Student: How does a binder grip a site made largely of strand backbone, glycine and small nonpolar side chains, with charges scattered around it? The target is an SdpA family antimicrobial peptide system protein from Nocardioides.

Target sequence: MSRLLGRRWLLPAVVVGCLLVGGWWWSHPDVLDEEYGGSMRAAPVAWREGSVFSVGLTDPGHFPADGTLRLRSIAVHFSKAPEEDPTVEVLRCREVRTEGGGTLAVGALHRRPPREHECVAAEAGTVLGPEHQLVAVLHPGSPGRYRIAGLTIGYRLDRAHLWRTGTETMSTSVSVGFRE

Starting minibinder: SPKDFEFNYPNMYAIITIDDDGEVELNDAYKDEDDALDAAKYLAKKGLIVYLYFDDDGEPKLVKYYDKNGNSTQ

Structure prediction before any mutation:
């Protein structure tokens, strides 16, 4: 008994260490799919007022089925742009099911996503499930090259009587050009 | 045209479509060939020109093609 008291800093250090590990675990949920990758380059097109470029930032199946994931924040990261703070809109879209049991998601196109994806604004409180995809809609304010380098989301995951919050940064390489 | 989008999705299938207005779309990537073929067929039934590629370690190879009428020539 007295020998444990003589080591008075070992128990607090272990407790602090466990709390730090637990805190890290709480803020880094392993429920999000890490398979967001690959790269894409869209050939340059003529720039027009009202030009848009839509691209899927996540794949269906990225978000978990065994809880309720709610978006808290989202930021699209550009590594190259001809303007400061490019205008980008983020949507939650739904996958389209084929007759064969497969699915379709949004890839990349020079217009808004097709209506069948039932896209809505992705904002704080938006629920994200396995049928969903985050899609960026770029509204280029000027000609030039744009490159999306990644996406950061903040979220809250609720399961039964517990909740966890997290932040995830996903890297990508999506390039598009707009000619004068 | 397939040149409108250059992609690097190693060992995956990707679909490029062209609509009646000439607008090109890169559709999703697939790991399973049957899923990709189902998606390509679905898109062709909607009247799109469809190119299905397999990215063989950076070398896209055409797997399937559908014309506007849903006819495959491959």
């Amino acid at each position: 008994m007295s020998r444990l008291l003589g080591r008075r800093w070992l128990l607090p250090a272990v407790v602090v260490g466990c709390l730090l590990v637990g805190g890290w675990w709480w803020s880094h949920p392993d429920v999000l799919d890490e398979e967001y990758g690959g790269s894409m380059r869209a050939a340059p097109v003529a720039w027009r007022e009202g030009s848009v470029f839509s691209v899927g930032l996540t794949d269906p199946g990225h978000f978990p089925a065994d809880g309720t994931l709610r978006l808290r924040s989202i930021a699209v990261h550009f590594s190259k742009a001809p303007e400061e703070d490019p205008t980008v809109e983020v949507l939650r879209c739904r996958e389209v099911r084929t007759e064969g049991g497969g699915t379709l998601a949004v890839g990349a196109l020079h217009r808004r996503p097709p209506r069948e994806h039932e896209c809505v604004a992705a904002e704080a409180g938006t629920v994200l499930g396995p049928e969903h995809q985050l899609v960026a809609v770029l509204h280029p304010g000027s000609p030039g090259r744009y490159r999306i380098a990644g996406l950061t989301i903040g979220y809250r995951l609720d399961r039964a009587h517990l909740w966890r919050t997290g932040t995830e940064t996903m890297s990508t390489s999506v390039s598009v050009g707009f000619r004068e | 045209s397939p040149k409108d989008f250059e992609f690097n999705y190693p060992n995956m299938y990707a679909i490029i479509t062209i609509d009646d207005d000439g607008e090109v779309e890169l559709n999703d990537a697939y790991k399973d060939e049957d899923d990709a073929l189902d998606a390509a067929k679905y898109l062709a039934k909607k009247g799109l020109i469809v190119y299905l590629y397999f990215d063989d370690d950076g070398e896209p190879k055409l797997v399937k093609y559908y014309d506007k009428n849903g006819n495959s020539t491959q």

Tutor: The binder's first and third strands hydrogen-bond to the target's backbone, while its helix lies over target L104. All structures and binding effects here, however plausible, are computed rather than measured. Each candidate is built on the reference, the best design so far.

Student: Does V24→P/E25→S lose affinity for the target?

Tutor: No, predicted affinity is preserved, and the start remains the reference. On the third strand, binder V24 only grazes the target, as does proline. Serine loosens the contact that binder E25 makes with target L109, apparently at little cost.

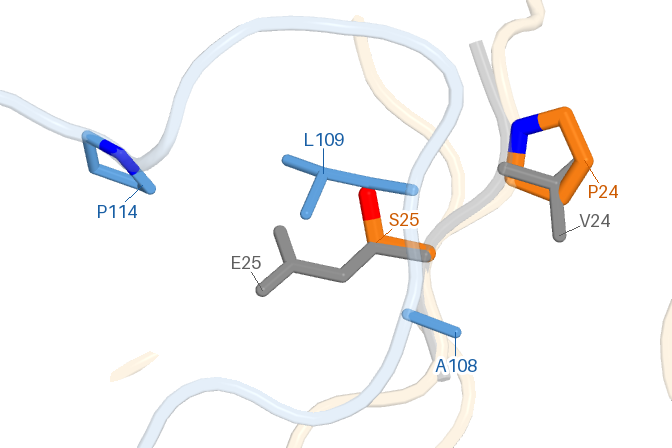
V24→P/E25→S beside target A108, L109 and P114, with old side chains gray, new ones orange and target residues blue. Each close-up shows one of several predicted models, with close polar atoms joined by dashes; a bond that most other predictions lack is treated as absent in the text.

Student: Is Y9→L/K45→H worth synthesizing for tighter binding?

Tutor: Probably not; predicted binding looks unchanged. Leucine in the binder's loop only brushes target G38, where tyrosine rests against it. Histidine gives up the helix's salt bridge to target E99, so that pairing seems dispensable.

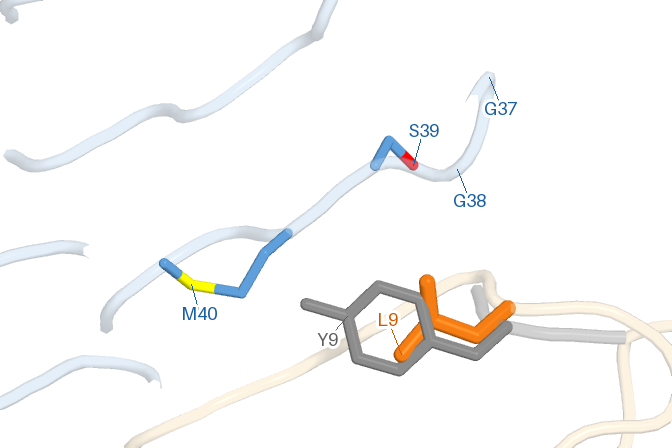
Y9→L beside target G37, G38, S39 and M40.

Student: Is E25→Q/D38→L predicted to improve on the reference?

Tutor: Yes, an improvement, and both changes carry forward. Glutamine keeps the contact with target L109. On the helix, leucine meets target G102 where aspartate meets G100, and a nonpolar group may suit this glycine-rich stretch better. Binder D28 also gains a backbone hydrogen bond to target A105, while binder Y42 leaves target V96. Neither change can be credited alone.

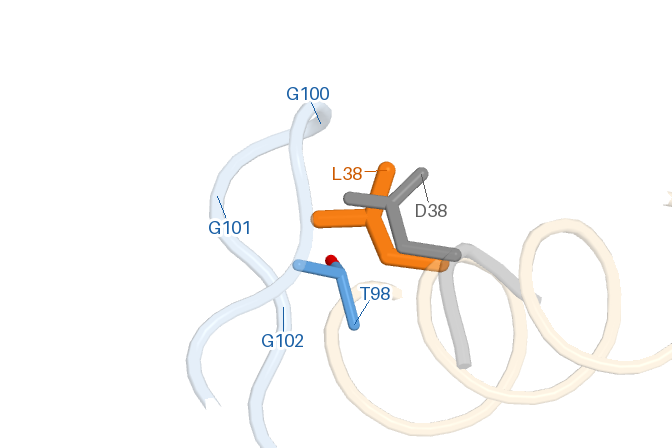
D38→L beside target T98, G100, G101 and G102.

Student: Does L26→E/L38→T lose affinity?

Tutor: Yes, the predicted loss is large, with no reliable bound arrangement. In the reference, binder L26 lies against target A108 and hydrogen-bonds to the backbone there and at G107. Burying a charge there could be costly, though threonine also replaces the leucine touching target G102.

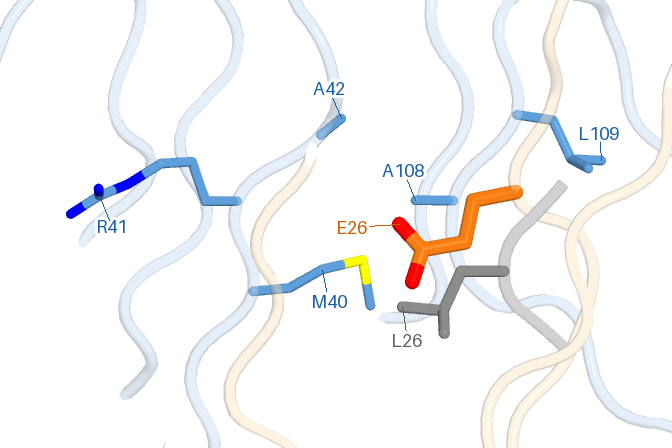
L26→E beside target M40, A42 and A108.

Student: Is E6→Y/Y42→N worth making?

Tutor: No, it is expected to bind far worse, and its placement is uncertain. The changes remove the first-strand carboxylate that pairs with target R41 and the helix ring that covers target T98 and L104. Either loss could matter.

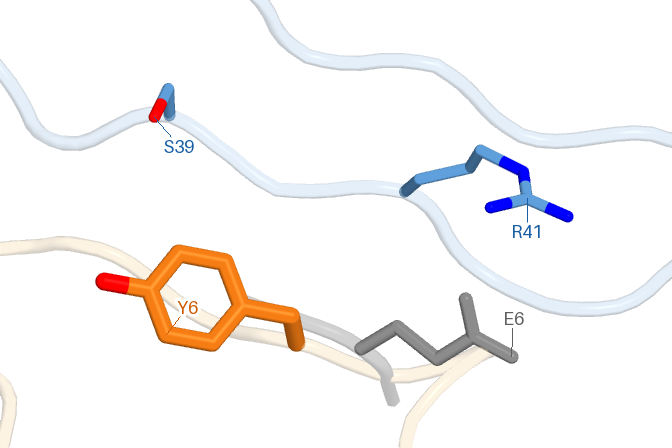
E6→Y beside target S39 and R41.

Student: Does Y9→H/E23→M improve on the reference?

Tutor: No, it is a large predicted step backward. Histidine still touches target G38, and methionine reaches target H110 as well as R111, although binder L38 loses target G102. These contacts hardly explain so large a drop.

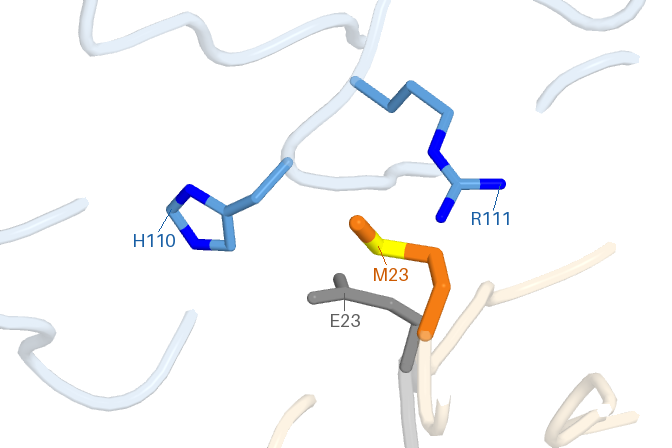
E23→M beside target H110 and R111.

Student: Does E6→V/P10→N cost affinity?

Tutor: Yes, a great deal in the prediction. Valine loses both the salt bridge and the backbone hydrogen bond to target R41, and binder Y9 leaves target G38. Binder position 10 has no lasting contact either way, but removing proline could reshape its loop.

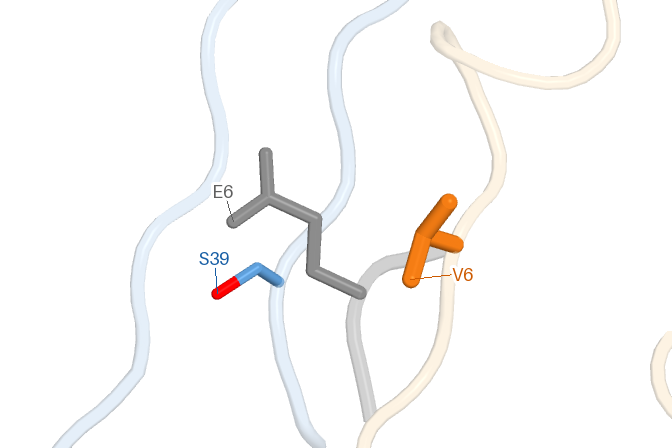
E6→V near target S39, with the old binder laid onto the new pose.

Student: Is L38→T/Y42→M worth synthesizing?

Tutor: No, predicted binding is far worse, and no dependable complex emerges. Both changes alter the helix face that meets target T98, G102 and L104. A short polar threonine and a flexible methionine may cover it poorly.

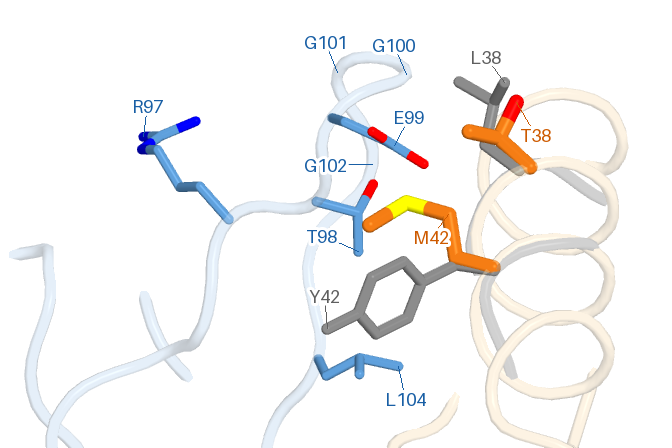
L38→T/Y42→M near target T98, G102 and L104, with the candidate laid onto the earlier design's pose.

Student: Is D4→T/D19→M an improvement?

Tutor: No, it is computed to be far worse. Threonine keeps the loop's backbone hydrogen bond to target A43. On the second strand, methionine touches target R111 but cannot reproduce aspartate's salt bridge, and binder D28 loses its backbone bond to target A105. Both losses may contribute.

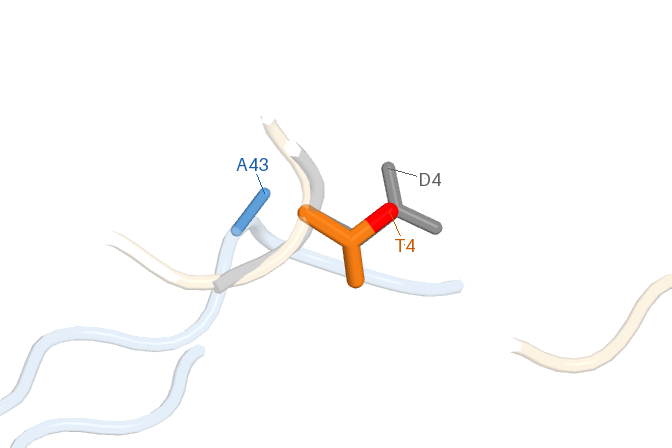
D4→T beside target A43.

Student: Does F5→L/Y42→F lose affinity?

Tutor: Yes, predicted affinity falls sharply. Binder F5, on the first strand, spans target M40, A42 and A108, whereas leucine reaches only A42. Binder F42 keeps tyrosine's contacts with target T98 and L104, so suspicion falls on the smaller side chain at position 5.

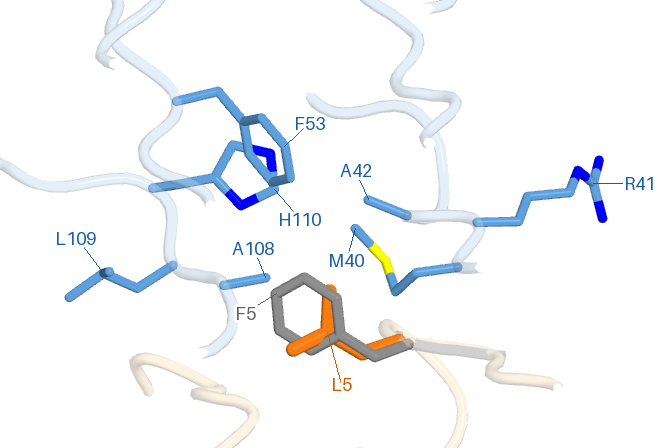
F5→L beside target M40, A42, F53 and A108.

Student: Is F5→Q/L26→F worth making for a tighter grip?

Tutor: No, it is expected to bind far worse. Glutamine hydrogen-bonds to the backbone of target A43 but abandons M40 and A108. Binder F26 reaches target M40 yet loses the backbone bond to G107, and binder D4 and D28 lose their backbone bonds too. Relocating the ring seems to disturb the strand pairing.

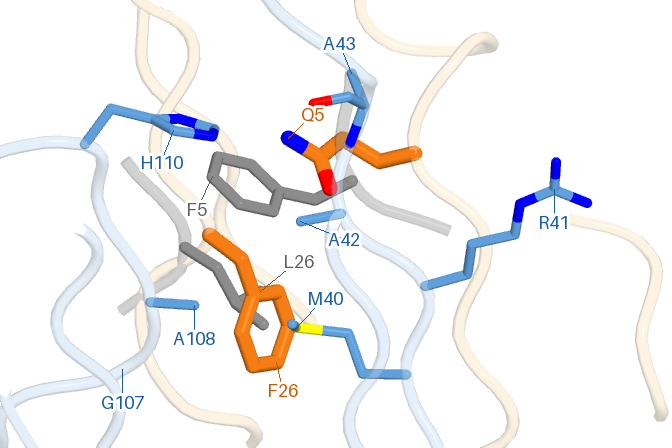
F5→Q/L26→F beside target M40, A42, A43, G107 and A108.

Student: Does D19→W/D28→N improve on the reference?

Tutor: No, it is a predicted step backward. Tryptophan trades the salt bridge with target R111 for packing against R111 and P114. Asparagine removes a negative charge near target D59 but loses the backbone bond to A105, and binder L26 no longer packs against target A108. Any relief of repulsion appears outweighed.

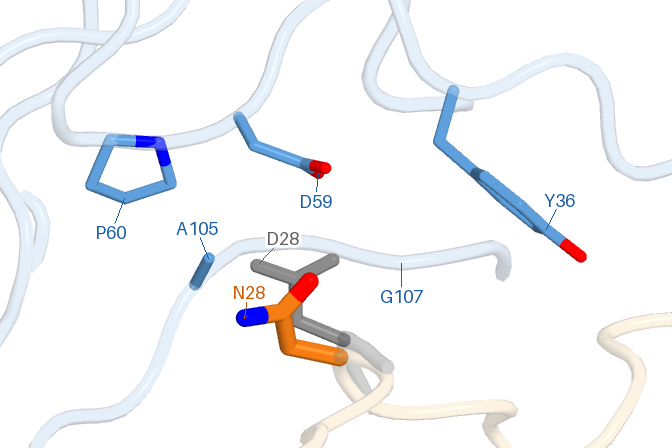
D28→N beside target D59, P60, A105 and G107.

Student: Does A39→Y/Y42→R lose affinity?

Tutor: Yes, heavily in the prediction, leaving no trustworthy pose. Binder A39 sits just within reach of target T103 and L104, so tyrosine may crowd them. Arginine also puts a charge where binder Y42 covers target L104.

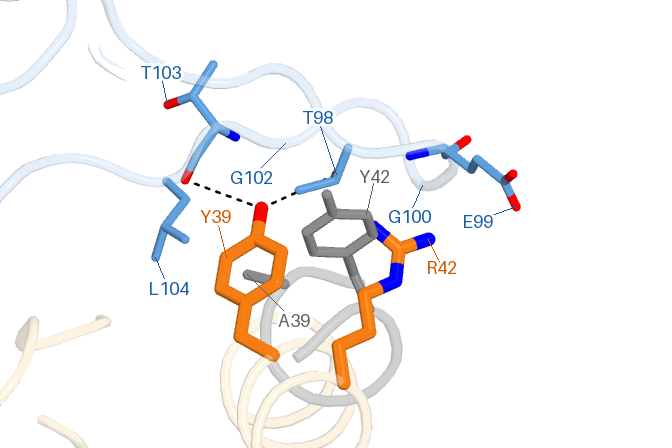
A39→Y/Y42→R beside target T98, T103 and L104.

Student: Is N8→H/Y42→F worth synthesizing?

Tutor: Probably not; modelled binding looks unchanged. Histidine keeps the backbone bond to target S39, and phenylalanine still covers target T98 and L104. The tyrosine hydroxyl seems unnecessary, which further implicates F5→L in the earlier pair.

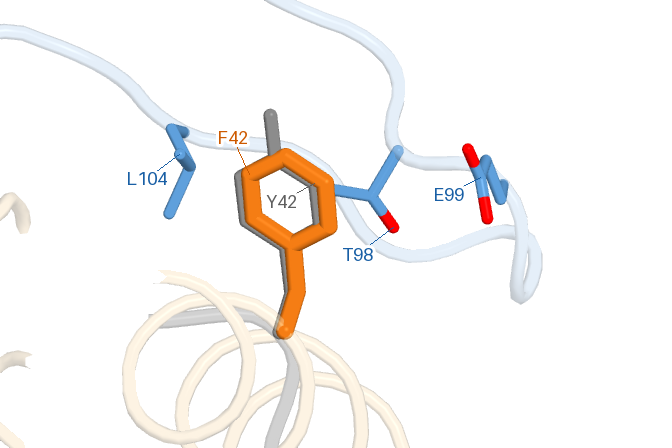
Y42→F beside target T98, E99 and L104.

Student: Is Y9→F/D28→G an improvement?

Tutor: No, it is predicted to be roughly equal. Phenylalanine preserves the contact with target G38. Glycine removes the like charge near target D59 but gives up packing and backbone bonding with A105, effects that may cancel.

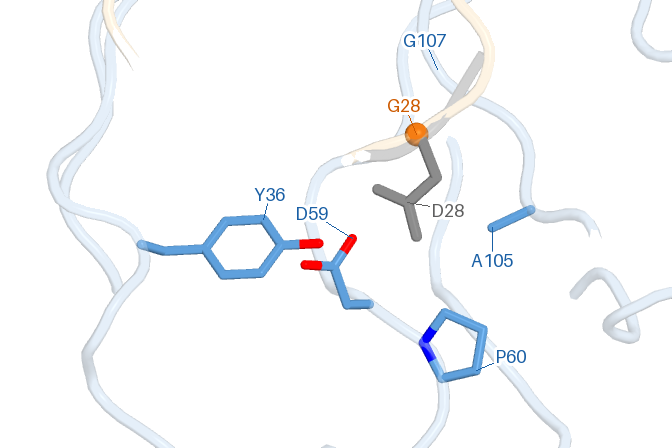
D28→G beside target D59, A105 and G107.

Student: Does Y9→D/L26→I lose affinity?

Tutor: Yes, the expected loss is large, and the binder has no convincing placement. Aspartate replaces the ring beside target G38 with a charge, while isoleucine branches nearer the backbone and may fit poorly against target A108. Their effects cannot be separated.

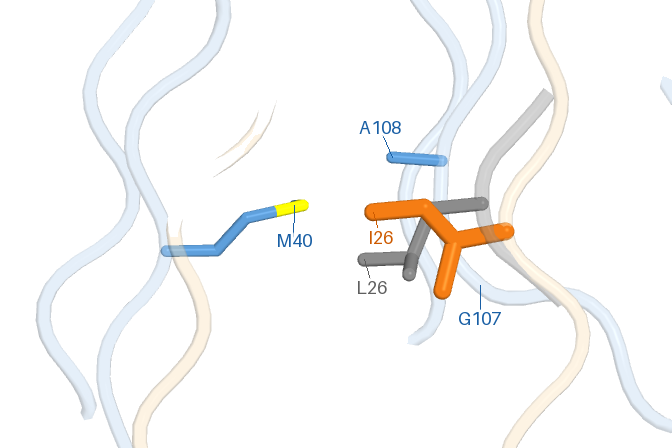
L26→I beside target M40, G107 and A108.

Student: Is E23→F/D28→K worth synthesizing?

Tutor: Yes, likely worth it: predicted binding improves, and it becomes the reference. Phenylalanine extends glutamate's contact with target R111 to L109 and H110. Lysine turns the like-charge pairing with target D59 into a salt bridge, keeps the backbone bond to A105 and adds packing against G107. Either change could drive the gain. It comes despite binder D19 losing its salt bridge, binder Y30 its bond to target T103, and binder L38 its contact with target G102.

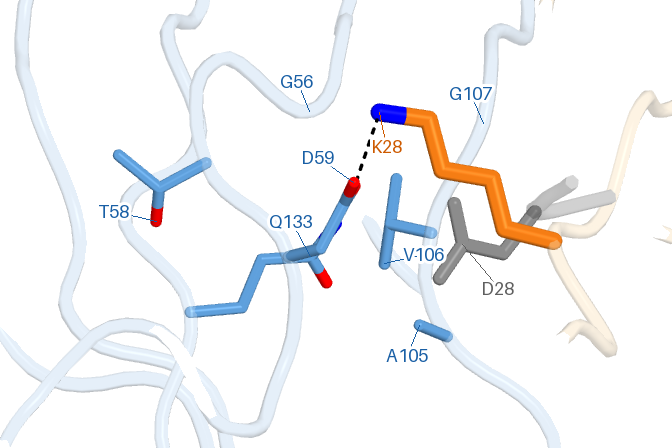
D28→K beside target D59, A105 and G107.

Student: Which design is best overall?

Tutor: The one carrying E23→F/E25→Q/D28→K/D38→L. It is predicted to bind far better than the start, with a confidently modelled interface.

Final sequence: SPKDFEFNYPNMYAIITIDDDGFVQLNKAYKDEDDALLAAKYLAKKGLIVYLYFDDDGEPKLVKYYDKNGNSTQ

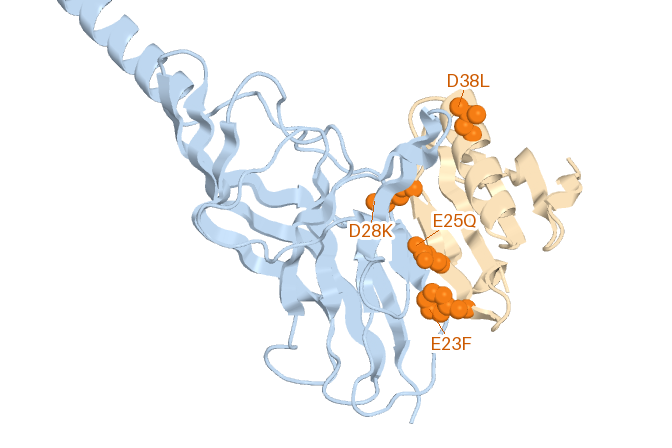
The final complex, with the target pale blue, the binder pale orange and side chains that differ from the start as orange spheres.

Student: What does this target want from a binder?

Tutor: The predictions favor backbone pairing along both stretches of the site: binder D4, E6 and N8 with target A43, R41 and S39, and binder L26 and K28 with target G107, A108 and A105. They favor phenylalanine at binder position 5 and leucine at 26, both against target A108. The improving pairs add a ring at 23 with a positive charge at 28, facing target D59, and glutamine at 25 with leucine at 38, beside the target's glycines. Binder position 42 accepts tyrosine or phenylalanine, and position 9 either of those or leucine.

Because the changes come in pairs, the warnings are tentative. On the binder, the predictions favor keeping E6 and D19, although neither retains its salt bridge in the final model. They argue against smaller or polar residues at 5, histidine or aspartate at 9, replacing L26, threonine at 38, bulk at 39 and losing the ring at 42.